Editing a nanobody against a bacterial repressor

The target was a putative bacterial transcriptional repressor, or possibly one domain of it. The nanobody was modelled against a mostly helical site, where hydrophobic side chains lie among polar and charged ones. All structures and binding outcomes here were computed, and none was measured.

Target sequence: MKYRNIRSIREDNDITQQQMAKLLNVSQNTYSQYETGKIEWTATALIKIADYFDVSVDYLLDRKKNKN

Starting nanobody: EVQLVESGGGLVQPGGSLRLSCAASRFSIEFFYMYWVRQAPGKGLEWVSEISAFDGSTKYPDSVKGRFTISRDNAKNTLYLQMNSLRPEDTAVYYCAAARPLRRDSVLLGEADYRGQGTLVTVSS

Co-folded model of the target and the binder:
Amino acid sequence: MKYRNIRSIREDNDITQQQMAKLLNVSQNTYSQYETGKIEWTATALIKIADYFDVSVDYLLDRKKNKN
Amino acid sequence: EVQLVESGGGLVQPGGSLRLSCAASRFSIEFFYMYWVRQAPGKGLEWVSEISAFDGSTKYPDSVKGRFTISRDNAKNTLYLQMNSLRPEDTAVYYCAAARPLRRDSVLLGEADYRGQGTLVTVSS
Repeated sequence: MKYRNIRSIREDNDITQQQMAKLLNVSQNTYSQYETGKIEWTATALIKIADYFDVSVDYLLDRKKNKN
Repeated sequence: EVQLVESGGGLVQPGGSLRLSCAASRFSIEFFYMYWVRQAPGKGLEWVSEISAFDGSTKYPDSVKGRFTISRDNAKNTLYLQMNSLRPEDTAVYYCAAARPLRRDSVLLGEADYRGQGTLVTVSS
């Protein structure tokens, strides 16, 4: 499954996949597989992304339209 | 708990130099926009340097450009401010501050995600 809001929040903040991979302590290849939907996101990875961007996990998973 | 601890402040004569340090704990400074901000006696908060999350791009206001240099050591999780050619108007309490990318404008409003307790720099004859 691809999640539009995860890719968009990364790109809107000018953060590369390699930089996100460093944040999550995974390889860039693993991060790319998350974003392309080849592997499912772990809960730990989603929590780290949500905390970093100060948004909800529901927003990251395209379950909410507004991050406010 | 997250802490930012500044050190290196003191009394220095005009034209002198100081190097401030800010040790961070419980978060990685590489992933945050990091700032030095200062508050002179009776004045509001003024930012004096920024180092960007990840790529480490730096910005300075004209009041300190060419005299101050922000840097970081990600392995030591420590932020630095090298202050050269100090002037009496640089006298202030200096704080380090951190903001996530979506909150970086909040530092200019005094609403950083994290801010230290400050270190006093006095520039006087």

Residues are numbered sequentially along each chain, without an antibody scheme. In CDR1, the first of the binder's three binding loops, E30 formed a salt bridge with target K22. Binder F31 lay against target K22, L23 and Y52, with a backbone hydrogen bond to Y52. In CDR2, F54 rested on target I15 and Q19. In CDR3, R100 met target D51, Y52 and D54, while P101 and L102 together covered target N13, Y52 and F53. Each variant was made from, and compared with, the best design so far, called the reference.

F54Y was predicted to be unfavorable for binding. The CDR2 phenylalanine had rested on target I15 and Q19, and with tyrosine the binder could not be placed reliably. Tyrosine adds only a hydroxyl, so perhaps this patch had no room or hydrogen-bonding partner for it.

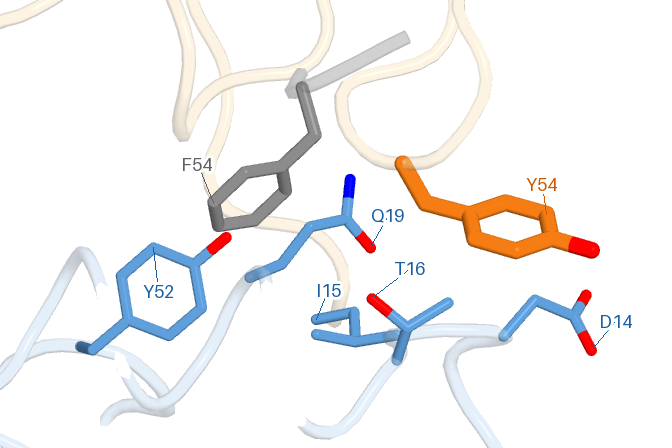
F54Y near target I15, Q19 and Y52, with the old side chain in gray, the new one in orange and target residues in blue. The close-ups each come from a single predicted structure, whose polar contacts are dashed; some don't hold up in repeat predictions, and the text doesn't count them.

With A53R built in, the nanobody was expected to be a tighter partner. The small CDR2 alanine had only grazed target Y52, whereas arginine hydrogen-bonded to the backbone of target N13 and lay against I15. Its long stem and polar tip plausibly suited a hydrophobic side chain next to an available backbone carbonyl. Binder P101 also gained contact with target F53, while binder L102 lost contact with target N13. This variant became the reference.

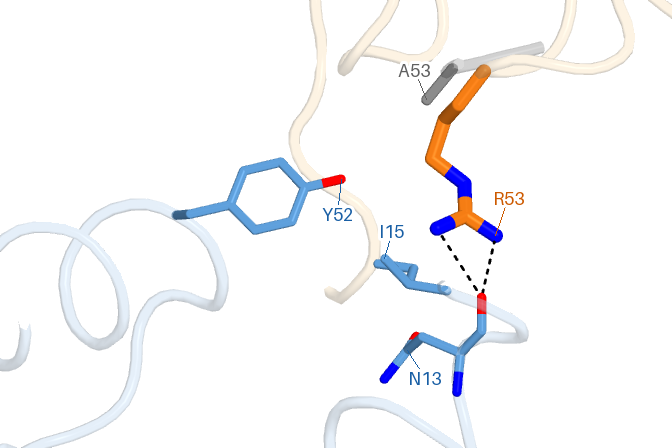
A53R beside target N13, I15 and Y52.

Under F32Y + R100H + S106L, predicted affinity fell sharply. Binder R100 had hydrogen-bonded to the backbone of target D51, leaned on Y52 and formed a salt bridge with D54. Neither F32 in CDR1 nor S106 in CDR3 had touched the target consistently. No dependable complex emerged, and although the lost arginine was a natural suspect, this variant could not separate the edits.

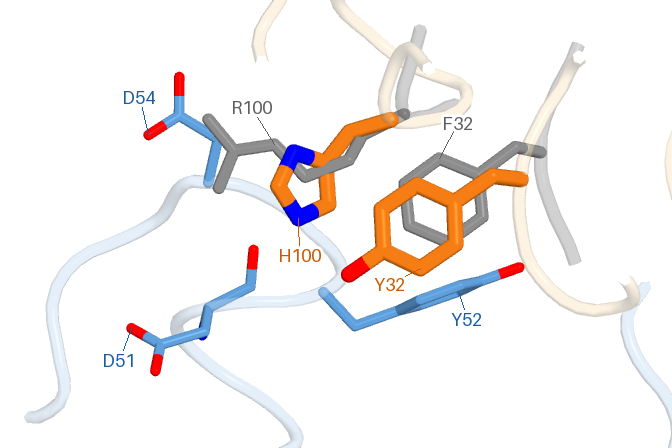
R100H and F32Y with target D51, Y52 and D54.

R100H alone was likely a major setback. This edit was enough to leave the binder without a convincing position on the target. Histidine is shorter than arginine and usually neutral, so in this version of CDR3 it may have been unable to replace the charge pairing with target D54.

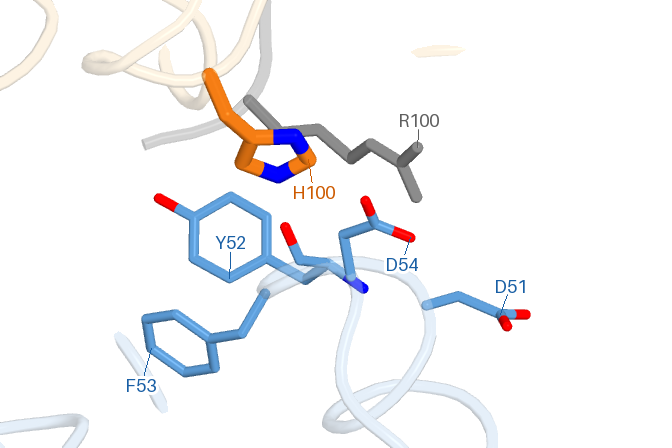
R100H laid onto the earlier design's pose, by target D51, Y52, F53 and D54.

The P101V variant's affinity was estimated to be far below that of the reference. The CDR3 proline had nestled against target N13, Y52 and F53, and valine gave no trustworthy complex. Proline fits well against aromatic rings and restricts the backbone, so its shape probably mattered beyond simple hydrophobicity.

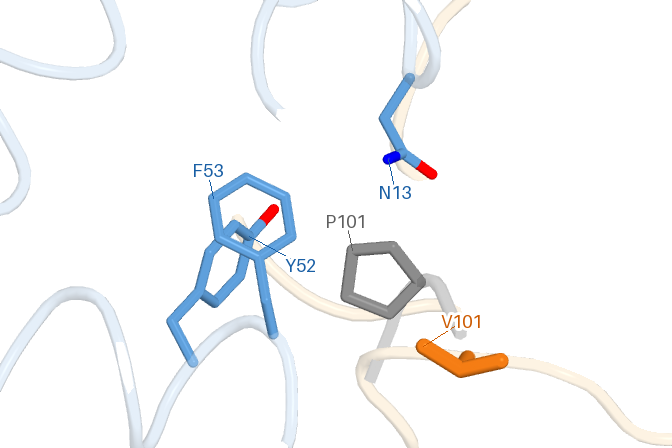
P101V laid onto the earlier design's pose, by target N13, Y52 and F53.

R53P was computed to be strongly unfavorable. It removed the arginine that reached target N13 and I15, and the binder's placement became uncertain. Proline cannot donate a hydrogen bond, and its ring may also have distorted CDR2.

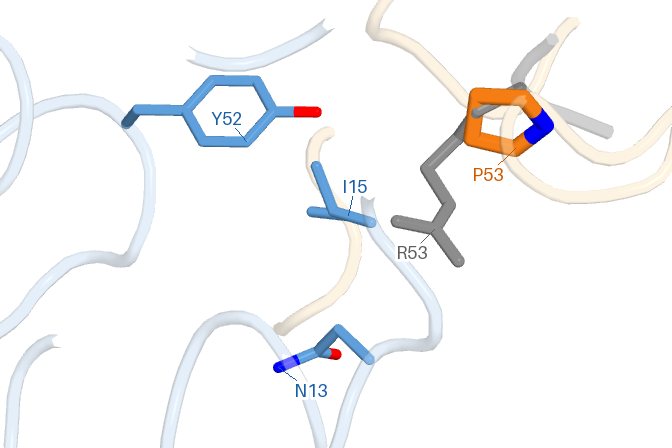
R53P with target N13, I15 and Y52.

With F32Y + R100H + L109G, the binder was predicted to be a much looser partner. Of the replaced residues, only R100 had steadily engaged the target, at D51, Y52 and D54. As with R100H alone, no reliable arrangement was found, so the accompanying CDR1 and CDR3 edits did not compensate.

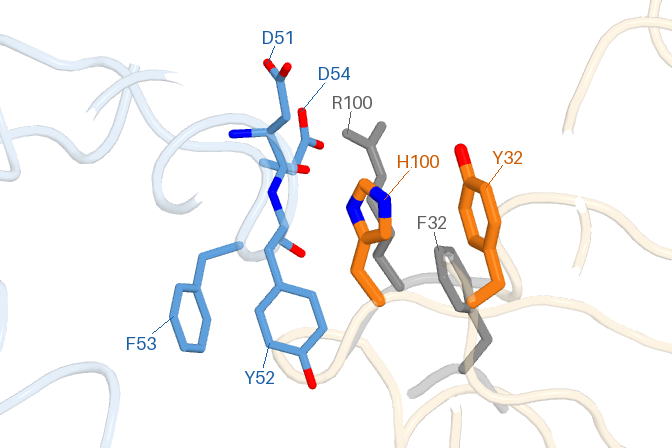
R100H and F32Y near target D51, Y52, F53 and D54.

Under R100T + L102P + L108I, modelled affinity dropped steeply. In the reference, binder L102 lay against target I9, F53 and K67, while binder L108 had no lasting contact. Threonine lacks the reach and charge that R100 offered target D54, and a second consecutive proline could have bent CDR3. Either might explain why the variant could not be placed with confidence.

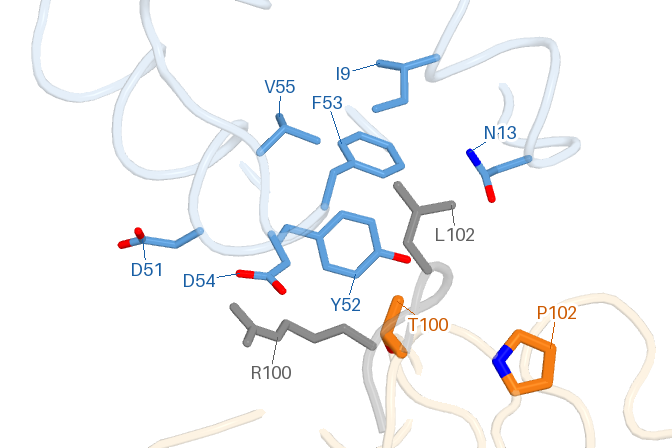
R100T and L102P laid onto the earlier design's pose, with target residues including I9, F53 and D54.

R100N was likely a large step backward. Asparagine can form hydrogen bonds, but it is neutral and much shorter than the arginine that had spanned target D51, Y52 and D54. No credible complex formed in the model, suggesting that polarity alone was insufficient here.

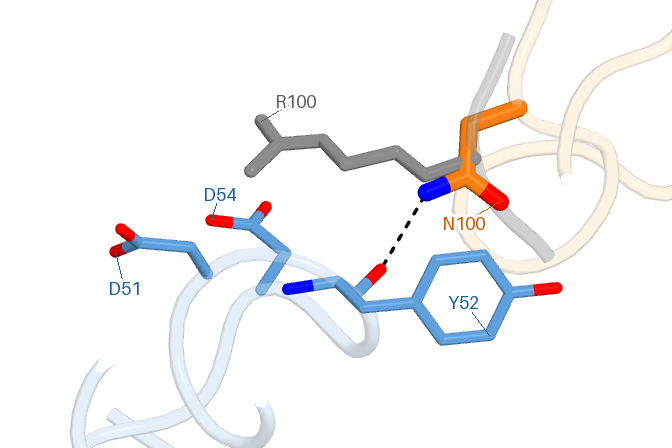
R100N beside target D51, Y52 and D54.

The affinity of F54S + P101L + L102D was estimated to be much lower than the reference's. These edits removed the aromatic ring on target I15 and Q19, replaced the proline on target Y52 and F53, and put a charge where leucine had met target I9 and F53. The binding position was left unresolved, and any of the three could have contributed.

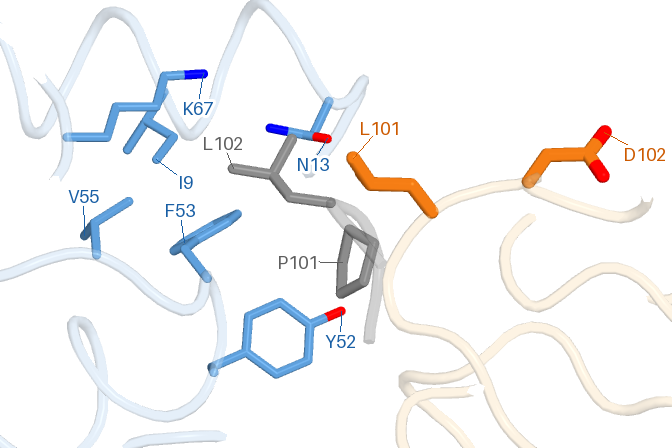
P101L and L102D among target I9, N13, Y52, F53, V55 and K67.

E30Q came out as highly unfavorable in the prediction. Glutamine keeps roughly the size of the CDR1 glutamate but loses the charge that paired with target K22. The binder no longer had a well-defined placement, which pointed to the salt bridge as an important anchor.

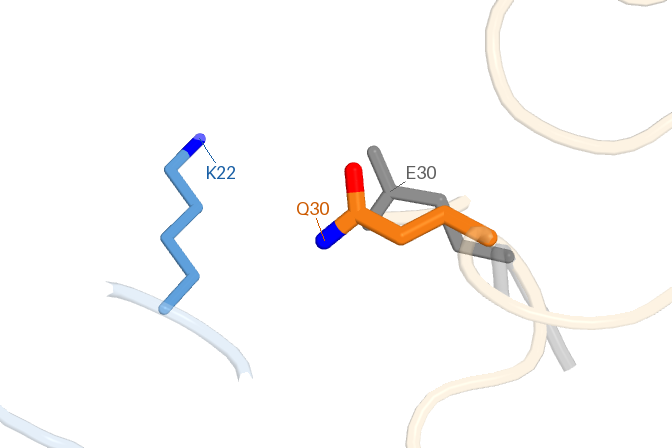
E30Q next to target K22.

With R53S, the nanobody was expected to hold the target far more loosely. Serine was probably too short to reach both the backbone of target N13 and the side chain of I15, and no reliable complex resulted. The starting design had managed with alanine here, however, so the lost contacts may be only part of the explanation.

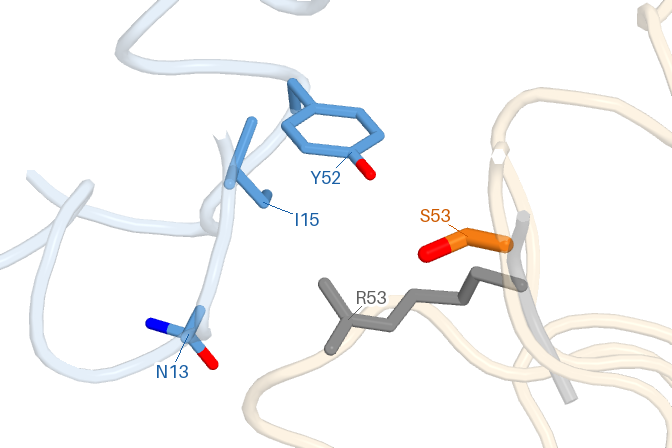
R53S near target N13, I15 and Y52.

Under R100W, computed affinity moved far downward. Tryptophan offered plenty of surface in place of arginine, yet the model found no convincing fit. Its broad, rigid, uncharged ring may have been a poor match for the acidic spot around target D51 and D54.

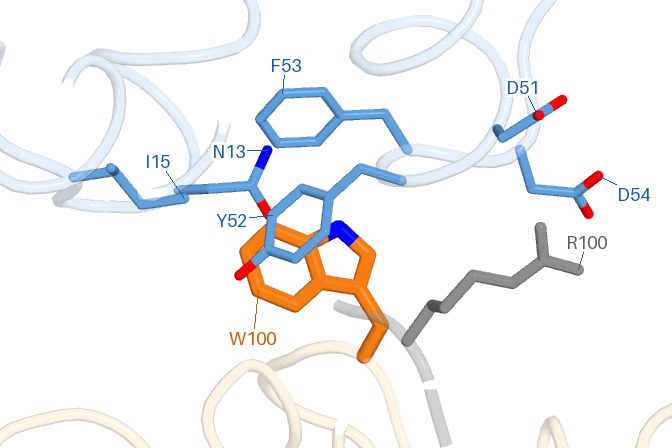
R100W with target residues including D51, Y52, F53 and D54.

S52A + R100H + L108P was likely an improvement. Histidine made a hydrogen bond to target D54 in place of arginine's wider set of contacts, while binder positions 52 in CDR2 and 108 in CDR3 had no steady contact before or after. Target Y52 gained packing from binder F32 and a hydrogen bond from R53, but lost the packing from F31. Binder E30 settled against target K22, and binder R103 lost a salt bridge to target D54.

Because R100H alone had fared so badly, S52A, L108P or both evidently changed what position 100 could accept. A shift in loop shape is one possibility, though neither edit was tried separately. All three were carried into the new reference.

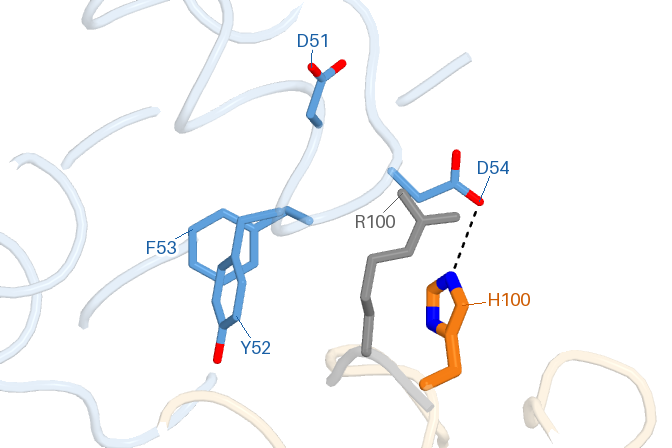
R100H beside target D51, Y52, F53 and D54.

The F54L variant's affinity was estimated to be far lower than that of this reference. Leucine kept the position hydrophobic, but the binder could no longer be placed reliably. Together with F54Y, this suggested that target I15 and Q19 favored a flat ring without a polar tip.

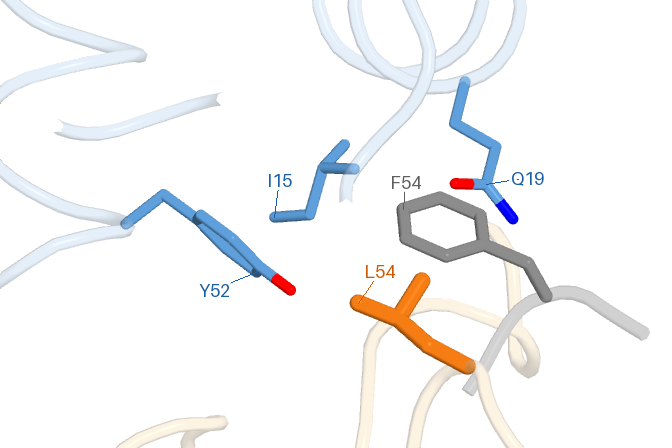
F54L by target I15, Q19 and Y52.

F32V was predicted to be very unfavorable. In the reference, this CDR1 phenylalanine now lay against target Y52, whereas valine made no consistent contact. The shorter, branched side chain presumably could not reach the tyrosine ring.

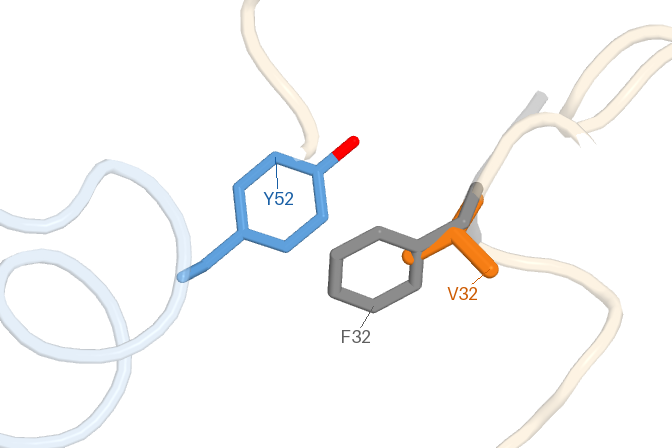
F32V with target Y52.

With E111Y added, the binder was expected to be a tighter partner. Neither side chain at this CDR3 position steadily touched the target, so the effect appeared indirect. Binder R103 packed against target D54 and recovered its salt bridge, and binder F31 returned to target Y52. In exchange, E30 lost its packing on target K22, and the hydrogen bonds from R53 to target Y52 and from H100 to target D54 disappeared. Removing a negative charge may have freed R103 to face the target. This variant became the reference.

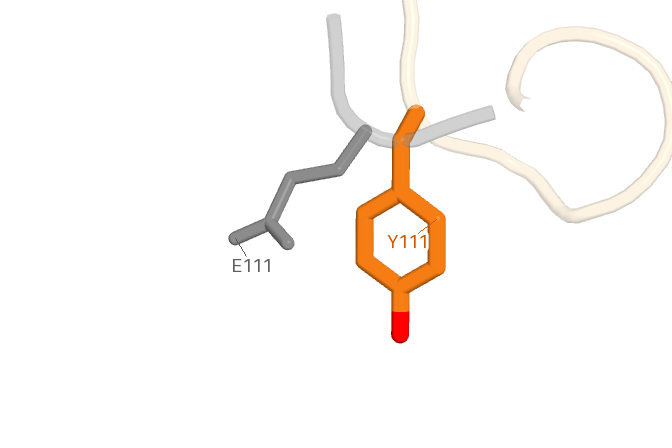
E111Y, with no target residue close enough to be drawn.

Under L109G, predicted affinity declined greatly. Neither residue had a stable contact with the target, but binder R103 lost its packing on target D54, and binder D113 came close to that same acidic residue. Glycine may have loosened CDR3 enough to bring the two negative charges together.

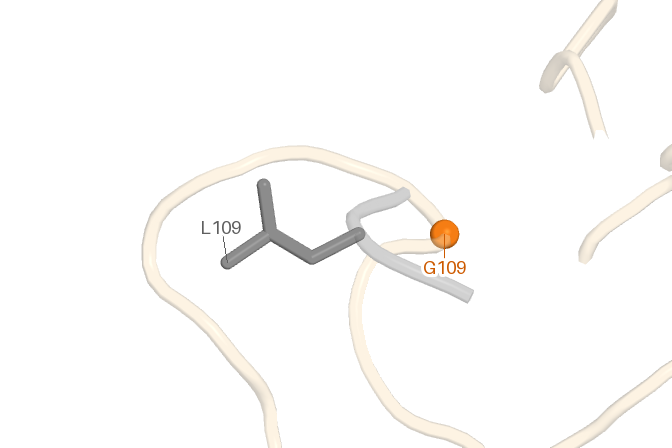
L109G, with the old binder laid onto the new pose and no target residue near enough to be drawn.

E30R was likely a severe setback. It replaced the acidic partner of target K22 with a positive charge, and no dependable complex was obtained. Since neutral glutamine had also fared badly, loss of the salt bridge was the simplest explanation, with repulsion a possible extra cost.

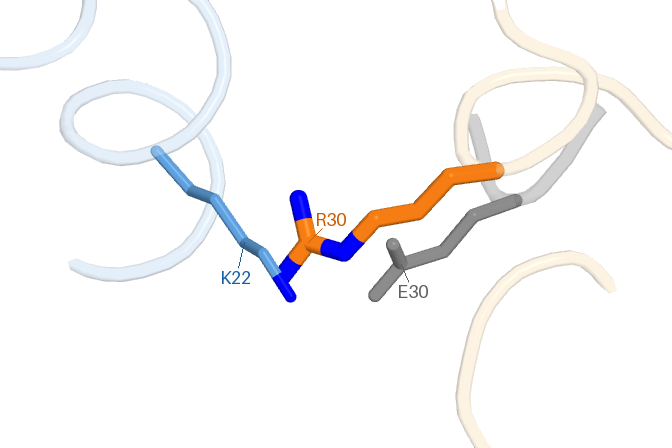
E30R laid onto the earlier design's pose, next to target K22.

The best design overall carried S52A + A53R + R100H + L108P + E111Y. It was predicted to bind far better than the starting nanobody, with moderate confidence in its modelled interface.

Final nanobody: EVQLVESGGGLVQPGGSLRLSCAASRFSIEFFYMYWVRQAPGKGLEWVSEIARFDGSTKYPDSVKGRFTISRDNAKNTLYLQMNSLRPEDTAVYYCAAAHPLRRDSVPLGYADYRGQGTLVTVSS

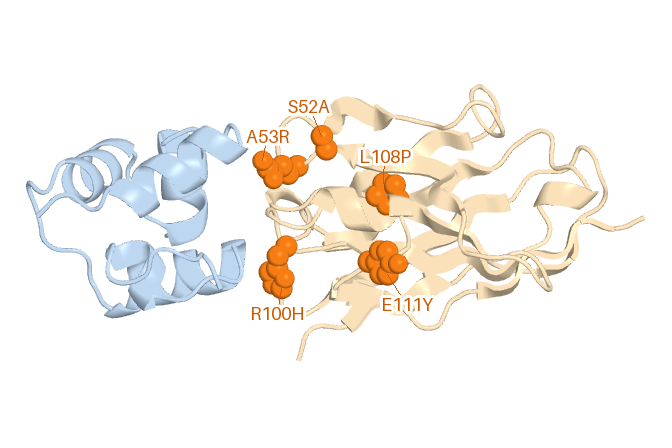
The whole final complex, with the target in pale blue, the binder in pale orange and side chains that differ from the start as orange spheres.

Against this target, the predictions favored hydrophobic packing supported by complementary charges. In CDR1, that meant an acidic E30 for target K22, with aromatic F31 and F32 around target Y52. In CDR2, it meant a long hydrogen-bond donor, R53, for the backbone of target N13, and phenylalanine at 54 for target I15 and Q19. In CDR3, rigid P101 covered target Y52 and F53, hydrophobic L102 met target I9 and K67, and positive R103 paired with target D54. Binder H100 donated a hydrogen bond to the backbone of target D51 and lay against F53 and D54, but histidine displaced arginine there only in the company of S52A + L108P.

The predictions argued against neutralizing or reversing binder E30, shrinking F32, putting proline or serine at 53, or trading F54 and P101 for merely similar side chains. Asparagine and tryptophan at 100 were also disfavored, as was glycine at 109. The results at 109 and 111 suggested that CDR3 residues need care even when they do not touch the target, especially where they influence which charge faces target D54.